A tryptophan sits in a loop of the acyl carrier protein from Bradyrhizobium, within a largely helical site where tyrosines mingle with acidic and basic side chains. This protein was the target for an antibody Fv, mutated round by round. The structures and outcomes described here came from computational prediction, and real binding may differ.

Target sequence: MTTTRDRVEQYVLDYFHRQWPSATDGTSLADDLGLDAYDIYDIGRHLRGWRGASYTPSEFAACAKVKDIVTLIFQKVHVAEG

Starting Fv: VH: EVQLQESGAELMKPGASVKISCKATGYTYTDDLVEWIKQRPGHSLEWIGEINMRDGEKYYNEKVKGKVTFTADASSNTAYMQLSSLTSEDSAVYYCARYAFKLLYWGQGTTLTVSS VL: DIELTQSPATLSVTPGDSVSLSCRASQSIEFALHWYQQKSHESPRLLIKYSKILNSGIPSRFSGSGSGTDFTLSINSVETEDFGVYFCQQVASLPLTFGGGTKLDIK

The predicted pose of the binder on its target:
């Protein structure tokens, strides 16, 4: 059962689609979107509200692609959602 | 040019409830994250919590649990904060701040006075 | 909750002086610290994002440095419009928290 990850992916992509309608989970944050580490953490702050999960700046800044953000959030929140 | 307009000053009696609004104008797209901040006279800023207007997720500082309720109307780009069971400890200026990608805007503040 | 301790509480200076304001976090927040200026009866004004990034429209006499737990806001050659209260805010962990403020007064 992976419906929690699909919901996390949709949550993340919905955010990106407001500015980048063609973004996918394979989209590069730096190369395709021109985002630096501070930009990526700014985005993470908008996404930290998912079930109250906590993240460090370094965790978000290390993400290279949109799917890395999905994985990070999923790893922090998935266990209780079954 | 983006502006945040909060509702006007409120004078309330103990035990009442009040709803403070925060409307954004001048945006080219809907802002997602609304922060609420309290400042009592002569005190520092206290984060009350936030609501994400995109998905409705809310987070309250544990210190205000049961006191505060956030709502939002995305169609009018307006967020609301309701304070219940008012006491003199609720007398403060209340700010909204809207956090869009890379940008942070503050409202002008709503002064709430609770007196018997 | 992450506590932020600002020092000094009050700093009295003459216009033209250079000053440094300190903010210390109770645990590492890496780069996730903002600095604000608040003048009497005004909303806070964002000066510095993420420890060191000057916000748009802020004069270059303001600068920020530090990471982890120890952060500094510097004002090179204070001007009369700089007097007010300065707050730091951590944005690493919920609940977000502010320091107690440093009041910058005219001497």
């Amino acid at each position: 059962m992976t419906t929690t990850r699909d919901r996390v992916e949709q949550y993340v992509l919905d955010y990106f689609h407001r500015q980048w309608p063609s973004a996918t989970d394979g989209t590069s944050l730096a190369d395709d979107l021109g985002l630096d580490a501070y930009d990526i953490y700014d985005i993470g702050r908008h996404l930290r509200g998912w079930r109250g999960a906590s993240y460090t700046p370094s965790e978000f800044a290390a993400c290279a692609k949109v799917k890395d953000i999905v994985t990070l959030i999923f790893q922090k929140v998935h266990v209780a959602e079954g | 040019e983006v502006q945040l307009q909060e509702s006007g000053a409120e004078l309330m009696k103990p035990g009442a409830s009040v709803k403070i609004s925060c409307k954004a104008t001048g945006y080219t797209y809907t802002d997602d994250l609304v922060e609420w901040i309290k400042q009592r006279p002569g005190h520092s800023l206290e984060w009350i919590g936030e609501i994400n207007m995109r998905d409705g997720e809310k987070y309250y500082n544990e210190k205000v649990k049961g006191k505060v309720t956030f709502t939002a109307d995305a169609s009018s780009n307006t967020a609301y904060m309701q304070l219940s069971s008012l006491t003199s400890e609720d007398s403060a200026v209340y700010y909204c701040a809207r956090y869009a990608f890379k940008l942070l805007y503050w409202g002008q503040g709503t002064t709430l006075t609770v007196s018997s | 909750d992450i506590e932020l301790t600002q020092s000094p509480a009050t700093l009295s200076v003459t216009p033209g002086d250079s000053v440094s304001l300190s903010c210390r976090a109770s645990q590492s927040i890496e780069f996730a610290l903002h600095w604000y200026q608040q003048k009497s009866h005004e909303s806070p004004r964002l000066l510095i994002k993420y420890s060191k990034i000057l916000n748009s429209g802020i004069p270059s006499r303001f600068s920020g440095s530090g990471s982890g737990t120890d952060f500094t806001l510097s004002i090179n050659s204070v001007e009369t419009e700089d007097f007010g209260v300065y707050f730091c805010q951590q944005v690493a962990s919920l609940p977000l928290t502010f320091g107690g403020g440093t009041k910058l007064d005219i001497k």

Numbering runs sequentially along each chain, without an antibody scheme. Residues marked heavy-chain or light-chain belong to the antibody.

The first round introduced heavy-chain D32E, D55N and Y99S, and the predicted outcome was essentially no change. Heavy-chain E32 preserved a salt bridge to target R18, while N55 drew away from target Y11. The small serine in CDR-H3 gave up target D42 and R45 but still hydrogen-bonded to H46. The starting Fv remained the lead.

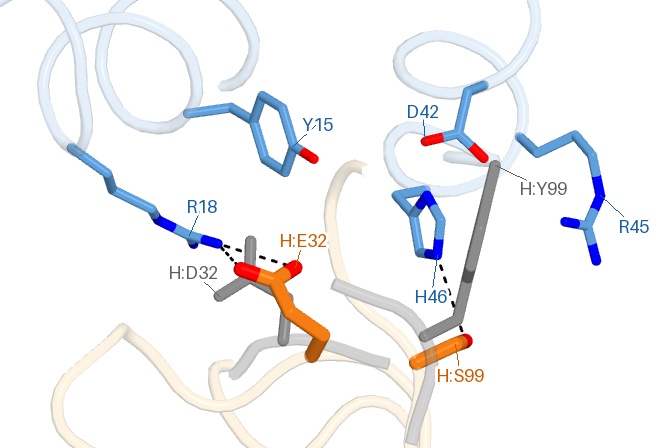
Heavy-chain Y99S and D32E near target R18, D42, R45 and H46, with old side chains gray, new ones orange and target residues blue. The close-ups each come from a single predicted structure, whose polar contacts are dashed; the discussion ignores those that don't recur across predictions.

Relative to the current lead, heavy-chain T30Q with light-chain Y50F weakened the modelled association. The first mutation lost a backbone hydrogen bond to target R18. The second kept a ring against target Y38, Y41 and D42, but removed the hydroxyl that had bonded to D42 and R45. Either loss could have been responsible.

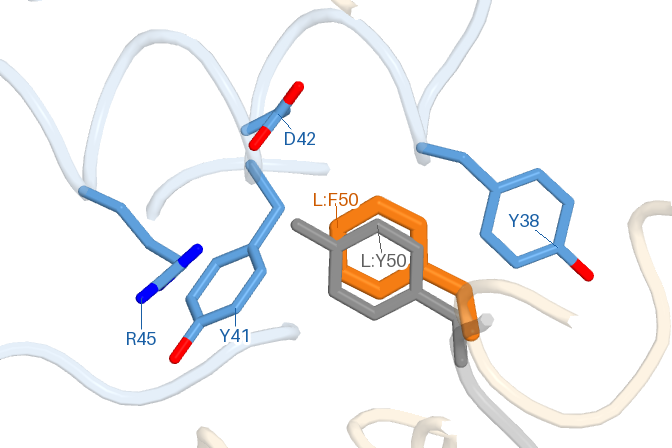
Light-chain Y50F with target Y38, Y41, D42 and R45.

The variant carrying heavy-chain E57R and light-chain F31R and L96N lost predicted strength. Heavy-chain R57 reached the backbone of target R48 and G49, and light-chain N96 bonded to R48. However, light-chain F31 had rested against target Y38, Y41 and P57, whereas arginine reached only Y38. The new hydrogen bonds may not have repaid that lost ring packing.

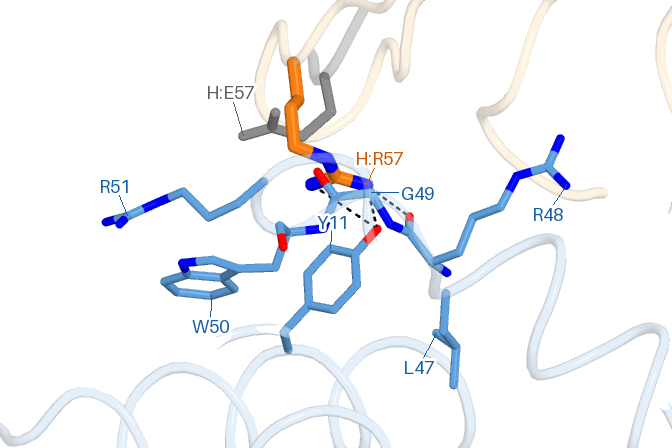
Heavy-chain E57R beside target R48, G49 and W50.

Heavy-chain N52P and F101H came next, and computed binding declined. Proline could not donate the hydrogen bond that asparagine had made to the target H46 backbone. Heavy-chain F101 had nestled among target Q19, W20, L35, D39 and I43, a partly hydrophobic patch where the more polar histidine only grazed Q19.

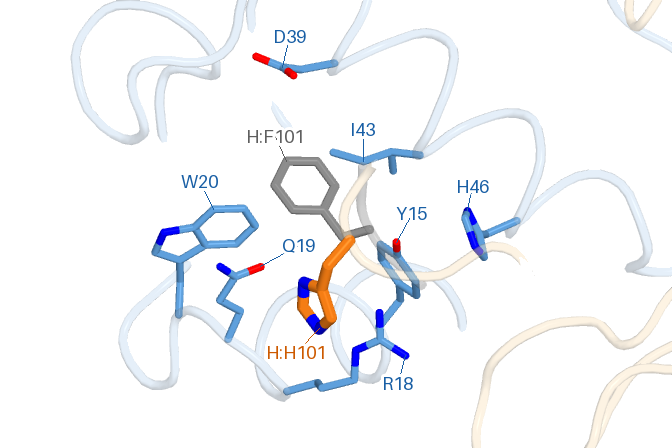
Heavy-chain F101H near target Q19, W20, D39 and I43.

Heavy-chain R54F and E57V strengthened the predicted association. Heavy-chain R54 had contacted target Y11 and Y15, but placed a positive charge near R18. Phenylalanine gave up a hydrogen bond to the Y11 backbone, removed the like-charge pairing and lay across Y11, D14, Y15 and R18. Valine settled against target G49, which glutamate had scarcely reached. Both may have helped, and the pair became the current lead.

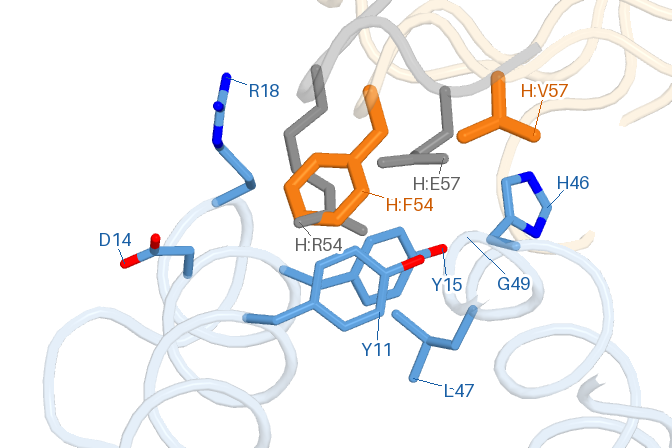
Heavy-chain R54F and E57V with target Y11, D14, Y15, R18 and G49.

With heavy-chain D31E and D32E plus light-chain F31Q, the modelled interaction lost a great deal of strength. Both heavy-chain positions were marginal to the interface before and after. Glutamine lost the phenylalanine's close fit against target Y38, Y41 and P57, making it the likeliest cause.

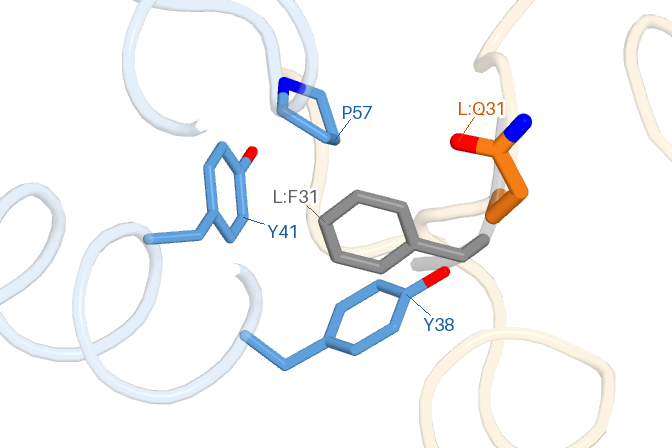
Light-chain F31Q near target Y38, Y41 and P57.

Heavy-chain F101S was then combined with light-chain K52Y and V91W, and predicted binding fell steeply. Serine left the patch around target W20, L35 and I43 vacant, a plausible source of the drop. Light-chain Y52 kept a hydrogen bond to target Y38 but lost its packing, and W91 traded a backbone hydrogen bond to target Y41 for side-chain contact.

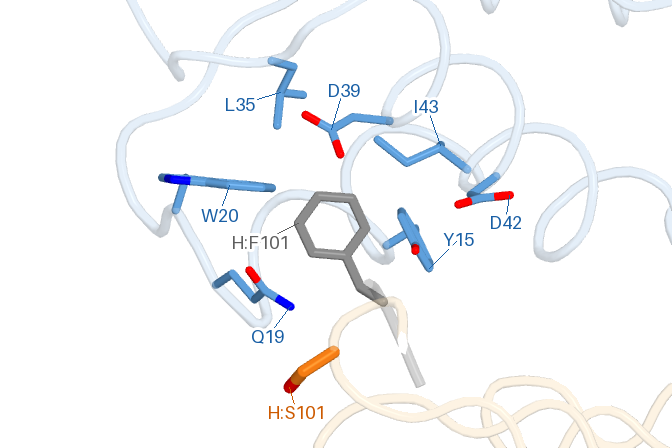
Heavy-chain F101S facing target W20, L35 and I43.

Heavy-chain F54Y and F101W weakened the computed association. Tyrosine retained its predecessor's packing and added hydrogen bonds to the backbone of target Y11 and Y15. Tryptophan still met target W20, L35 and I43 and bonded to Q19, but lost D39 and D42. The larger ring may have fitted less well, although the contacts did not clearly explain the decline.

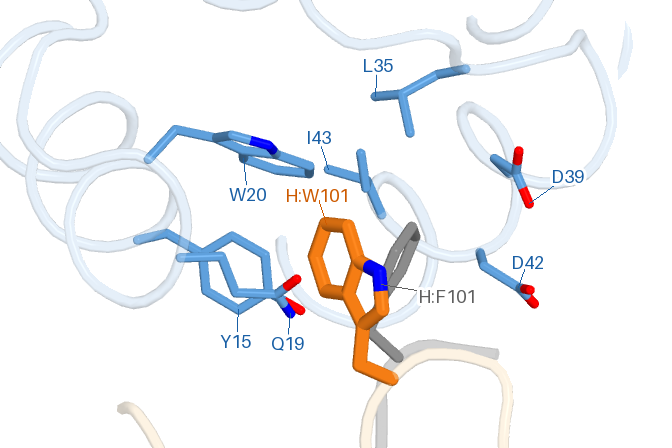
Heavy-chain F101W among target Q19, W20, L35 and I43.

The variant with heavy-chain D31N and D55N and light-chain I29V gained predicted strength. Heavy-chain N31 lay against target Y15 and R18 and hydrogen-bonded to R18, where aspartate had made only glancing contact. Heavy-chain N55 kept target Y11 and added a bond to the R48 backbone, using an amide that can donate as well as accept. Light-chain position 29 stayed peripheral. The credit could not be divided, and all three mutations entered the current lead.

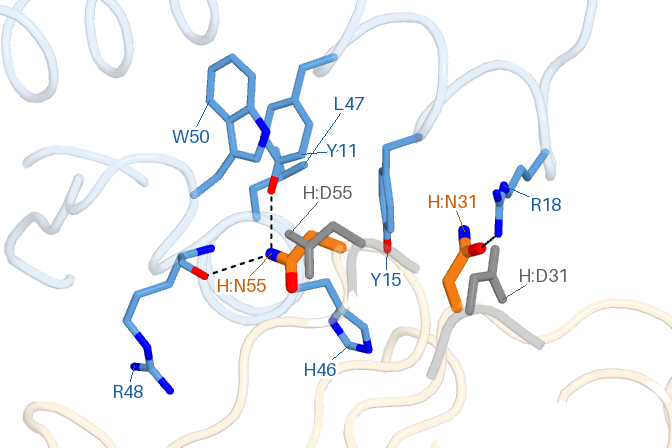
Heavy-chain D55N and D31N with target Y11, Y15, R18 and R48.

Heavy-chain F101T and light-chain Y50F followed, with a large decline in expected binding. Threonine abandoned the patch around target W20, and light-chain F50 again lacked the hydrogen bond to target D42. Since Y50F had earlier accompanied a milder decline, the missing CDR-H3 ring probably added to the damage.

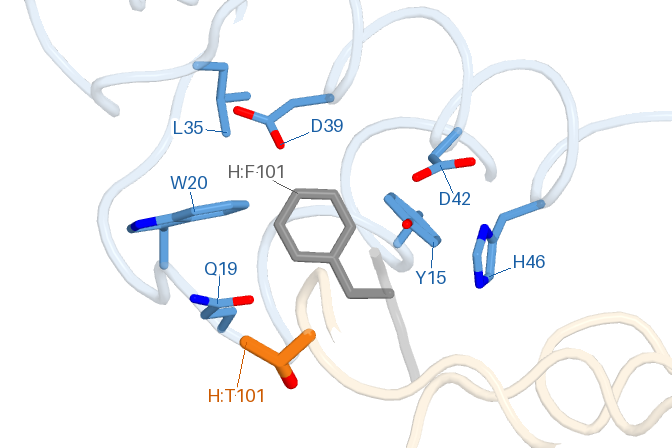
Heavy-chain F101T near target Q19, W20 and L35.

Heavy-chain L33I and N55S did not appreciably alter the modelled association. Isoleucine kept target H46 but lost R45. Serine still touched target Y11, without the hydrogen bonds to Y11 and R48, so those bonds appeared dispensable. The current lead was retained.

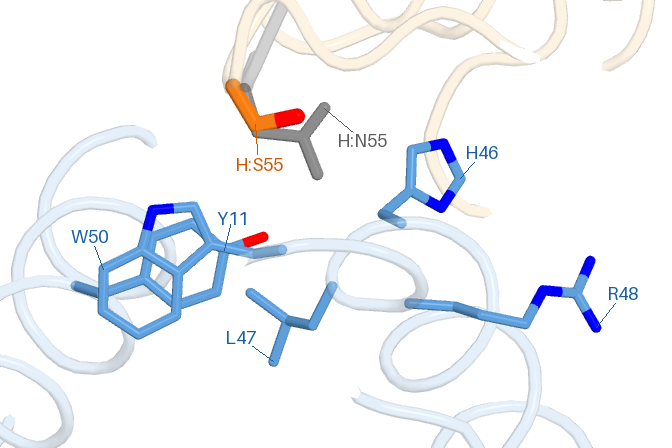
Heavy-chain N55S near target Y11 and R48.

The interaction made by heavy-chain E50D with light-chain F31M and K52R was predicted to be far weaker. The shorter aspartate lost a salt bridge to target R48, and arginine lost the lysine's hydrogen bond and packing with target Y38. Methionine, though hydrophobic, did not reproduce the ring's contacts with target Y38, Y41, P57 and A61, suggesting that shape mattered there.

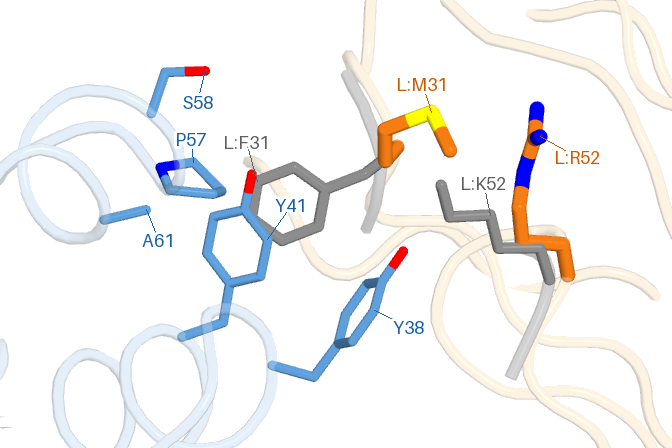
Light-chain F31M and K52R near target Y38, Y41, P57 and A61.

Next came heavy-chain Y99G with light-chain H34W and K52W, and predicted binding hardly changed. Glycine kept the backbone hydrogen bond to target H46 while losing R45. Light-chain W34 moved in against R45, perhaps compensating, and W52 matched the lysine's contacts with target Y38. None was carried forward.

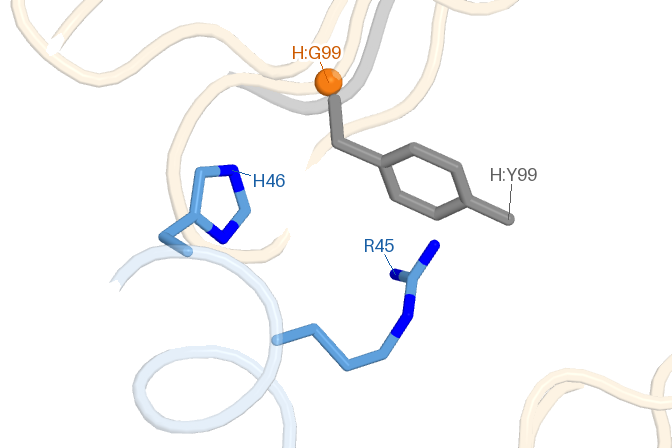
Heavy-chain Y99G beside target R45 and H46.

Heavy-chain N55S with light-chain V91K greatly weakened the computed association. Serine shed the same hydrogen bonds as before, a loss that had been tolerated, so suspicion fell on the lysine. It kept the backbone bond to target Y41 but set a positive charge against R45, where valine had offered a neutral surface.

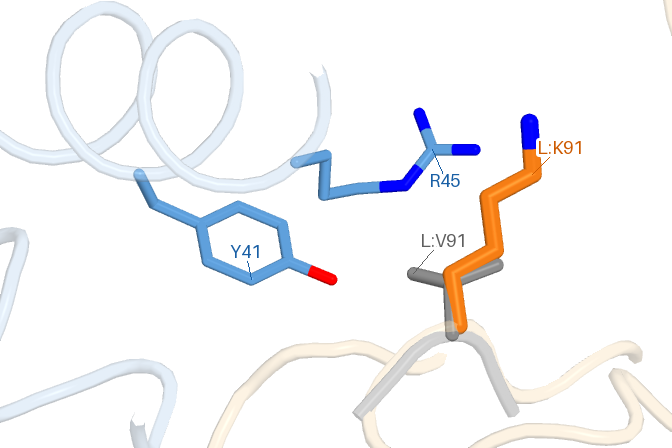
Light-chain V91K with target Y41 and R45.

The variant pairing heavy-chain N55S with light-chain E30D roughly kept the current lead's predicted strength, without replacing it. Aspartate, like glutamate, touched target P57 and hydrogen-bonded to both the backbone and side chain of S58. Tolerance of the serine again pointed to V91K as the previous round's problem.

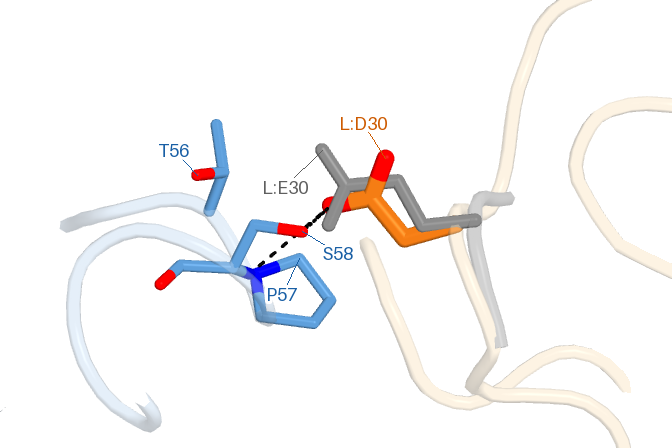
Light-chain E30D beside target P57 and S58.

Heavy-chain L33D and K102Y were introduced together, and modelled binding declined sharply. Aspartate lost the leucine's packing on target R45 and H46, and tyrosine stayed against target D42 but could not form the salt bridge to D39. The whole pose shifted, and heavy-chain E35 lost its salt bridge to target R45, so the blame was hard to localize.

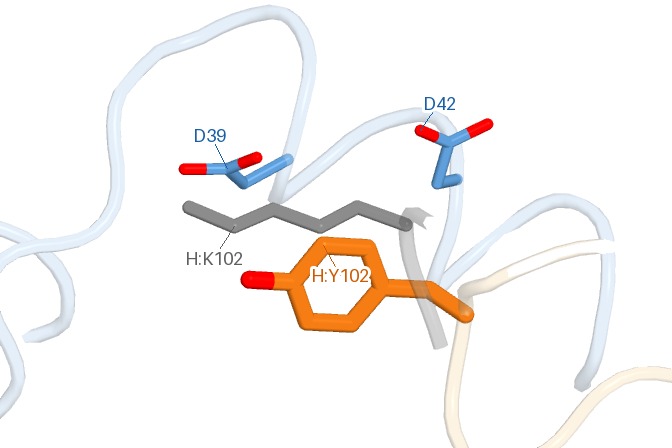
Heavy-chain K102Y near target D39 and D42.

Heavy-chain Y29D and E50Q left the predicted association about the same, and the current lead stood. Aspartate formed a salt bridge with target R18, which tyrosine had only skimmed, while glutamine lost the bridge to target R48. The effects may have cancelled, or both may have been small.

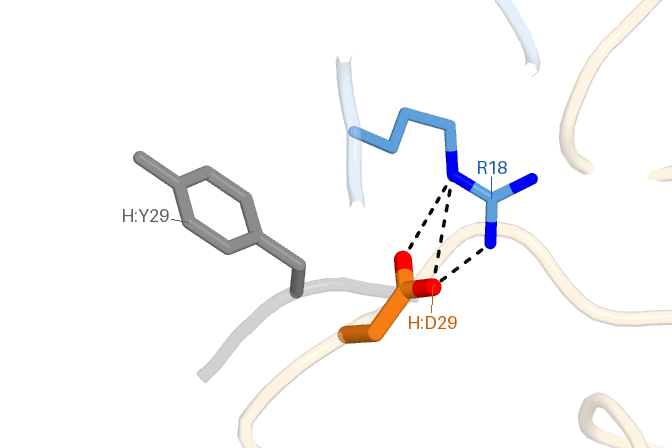
Heavy-chain Y29D beside target R18.

The light-chain K52W and A92L variant lost predicted strength. Tryptophan again preserved the contacts with target Y38. Leucine leaned on target Y41 but lost alanine's backbone hydrogen bond to it and its contact with P57. As K52W had been tolerated in other company, the bulkier leucine was the more probable cause.

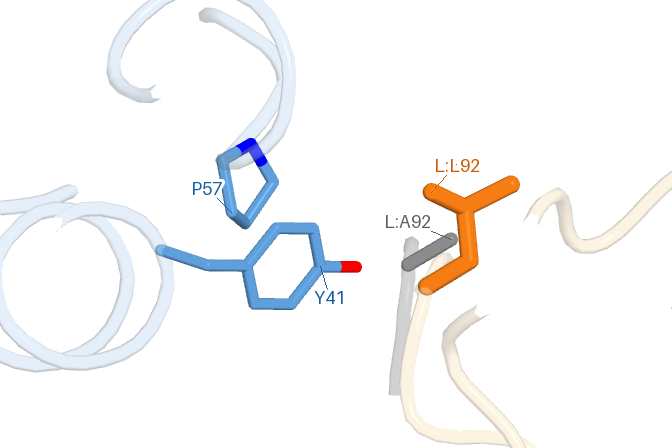
Light-chain A92L near target Y41 and P57.

The best design carried heavy-chain D31N, R54F, D55N and E57V and light-chain I29V. It was predicted to bind far better than the starting Fv, with a confidently modelled interface.

Final Fv: VH: EVQLQESGAELMKPGASVKISCKATGYTYTNDLVEWIKQRPGHSLEWIGEINMFNGVKYYNEKVKGKVTFTADASSNTAYMQLSSLTSEDSAVYYCARYAFKLLYWGQGTTLTVSS VL: DIELTQSPATLSVTPGDSVSLSCRASQSVEFALHWYQQKSHESPRLLIKYSKILNSGIPSRFSGSGSGTDFTLSINSVETEDFGVYFCQQVASLPLTFGGGTKLDIK

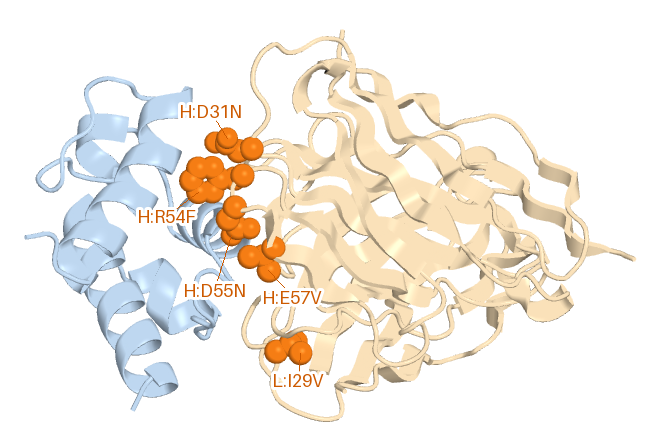
The final complex, with the target pale blue, the antibody pale orange and side chains that differ from the start as orange spheres.

Taken together, the predictions favored phenylalanine at three sites: heavy-chain 101 against target W20, L35 and I43, light-chain 31 against target Y38, Y41 and P57, and heavy-chain 54 across target Y11, Y15 and R18. Every variant replacing one of these rings fared worse, though always alongside other mutations.

Around them, the models favored tyrosine at light-chain 50 for target D42, lysine at heavy-chain 102 for target D39, an amide at heavy-chain 31 for target R18, and an aliphatic side chain at heavy-chain 33 for target H46. Light-chain 91 and 92 appeared to need small, neutral residues whose backbones could bond to target Y41. Heavy-chain 55 and 99 were more forgiving, and either acid served at light-chain 30. The predictions argued against small or polar substitutes for the rings, added bulk in CDR-L3, and positive charge beside target R18 or R45.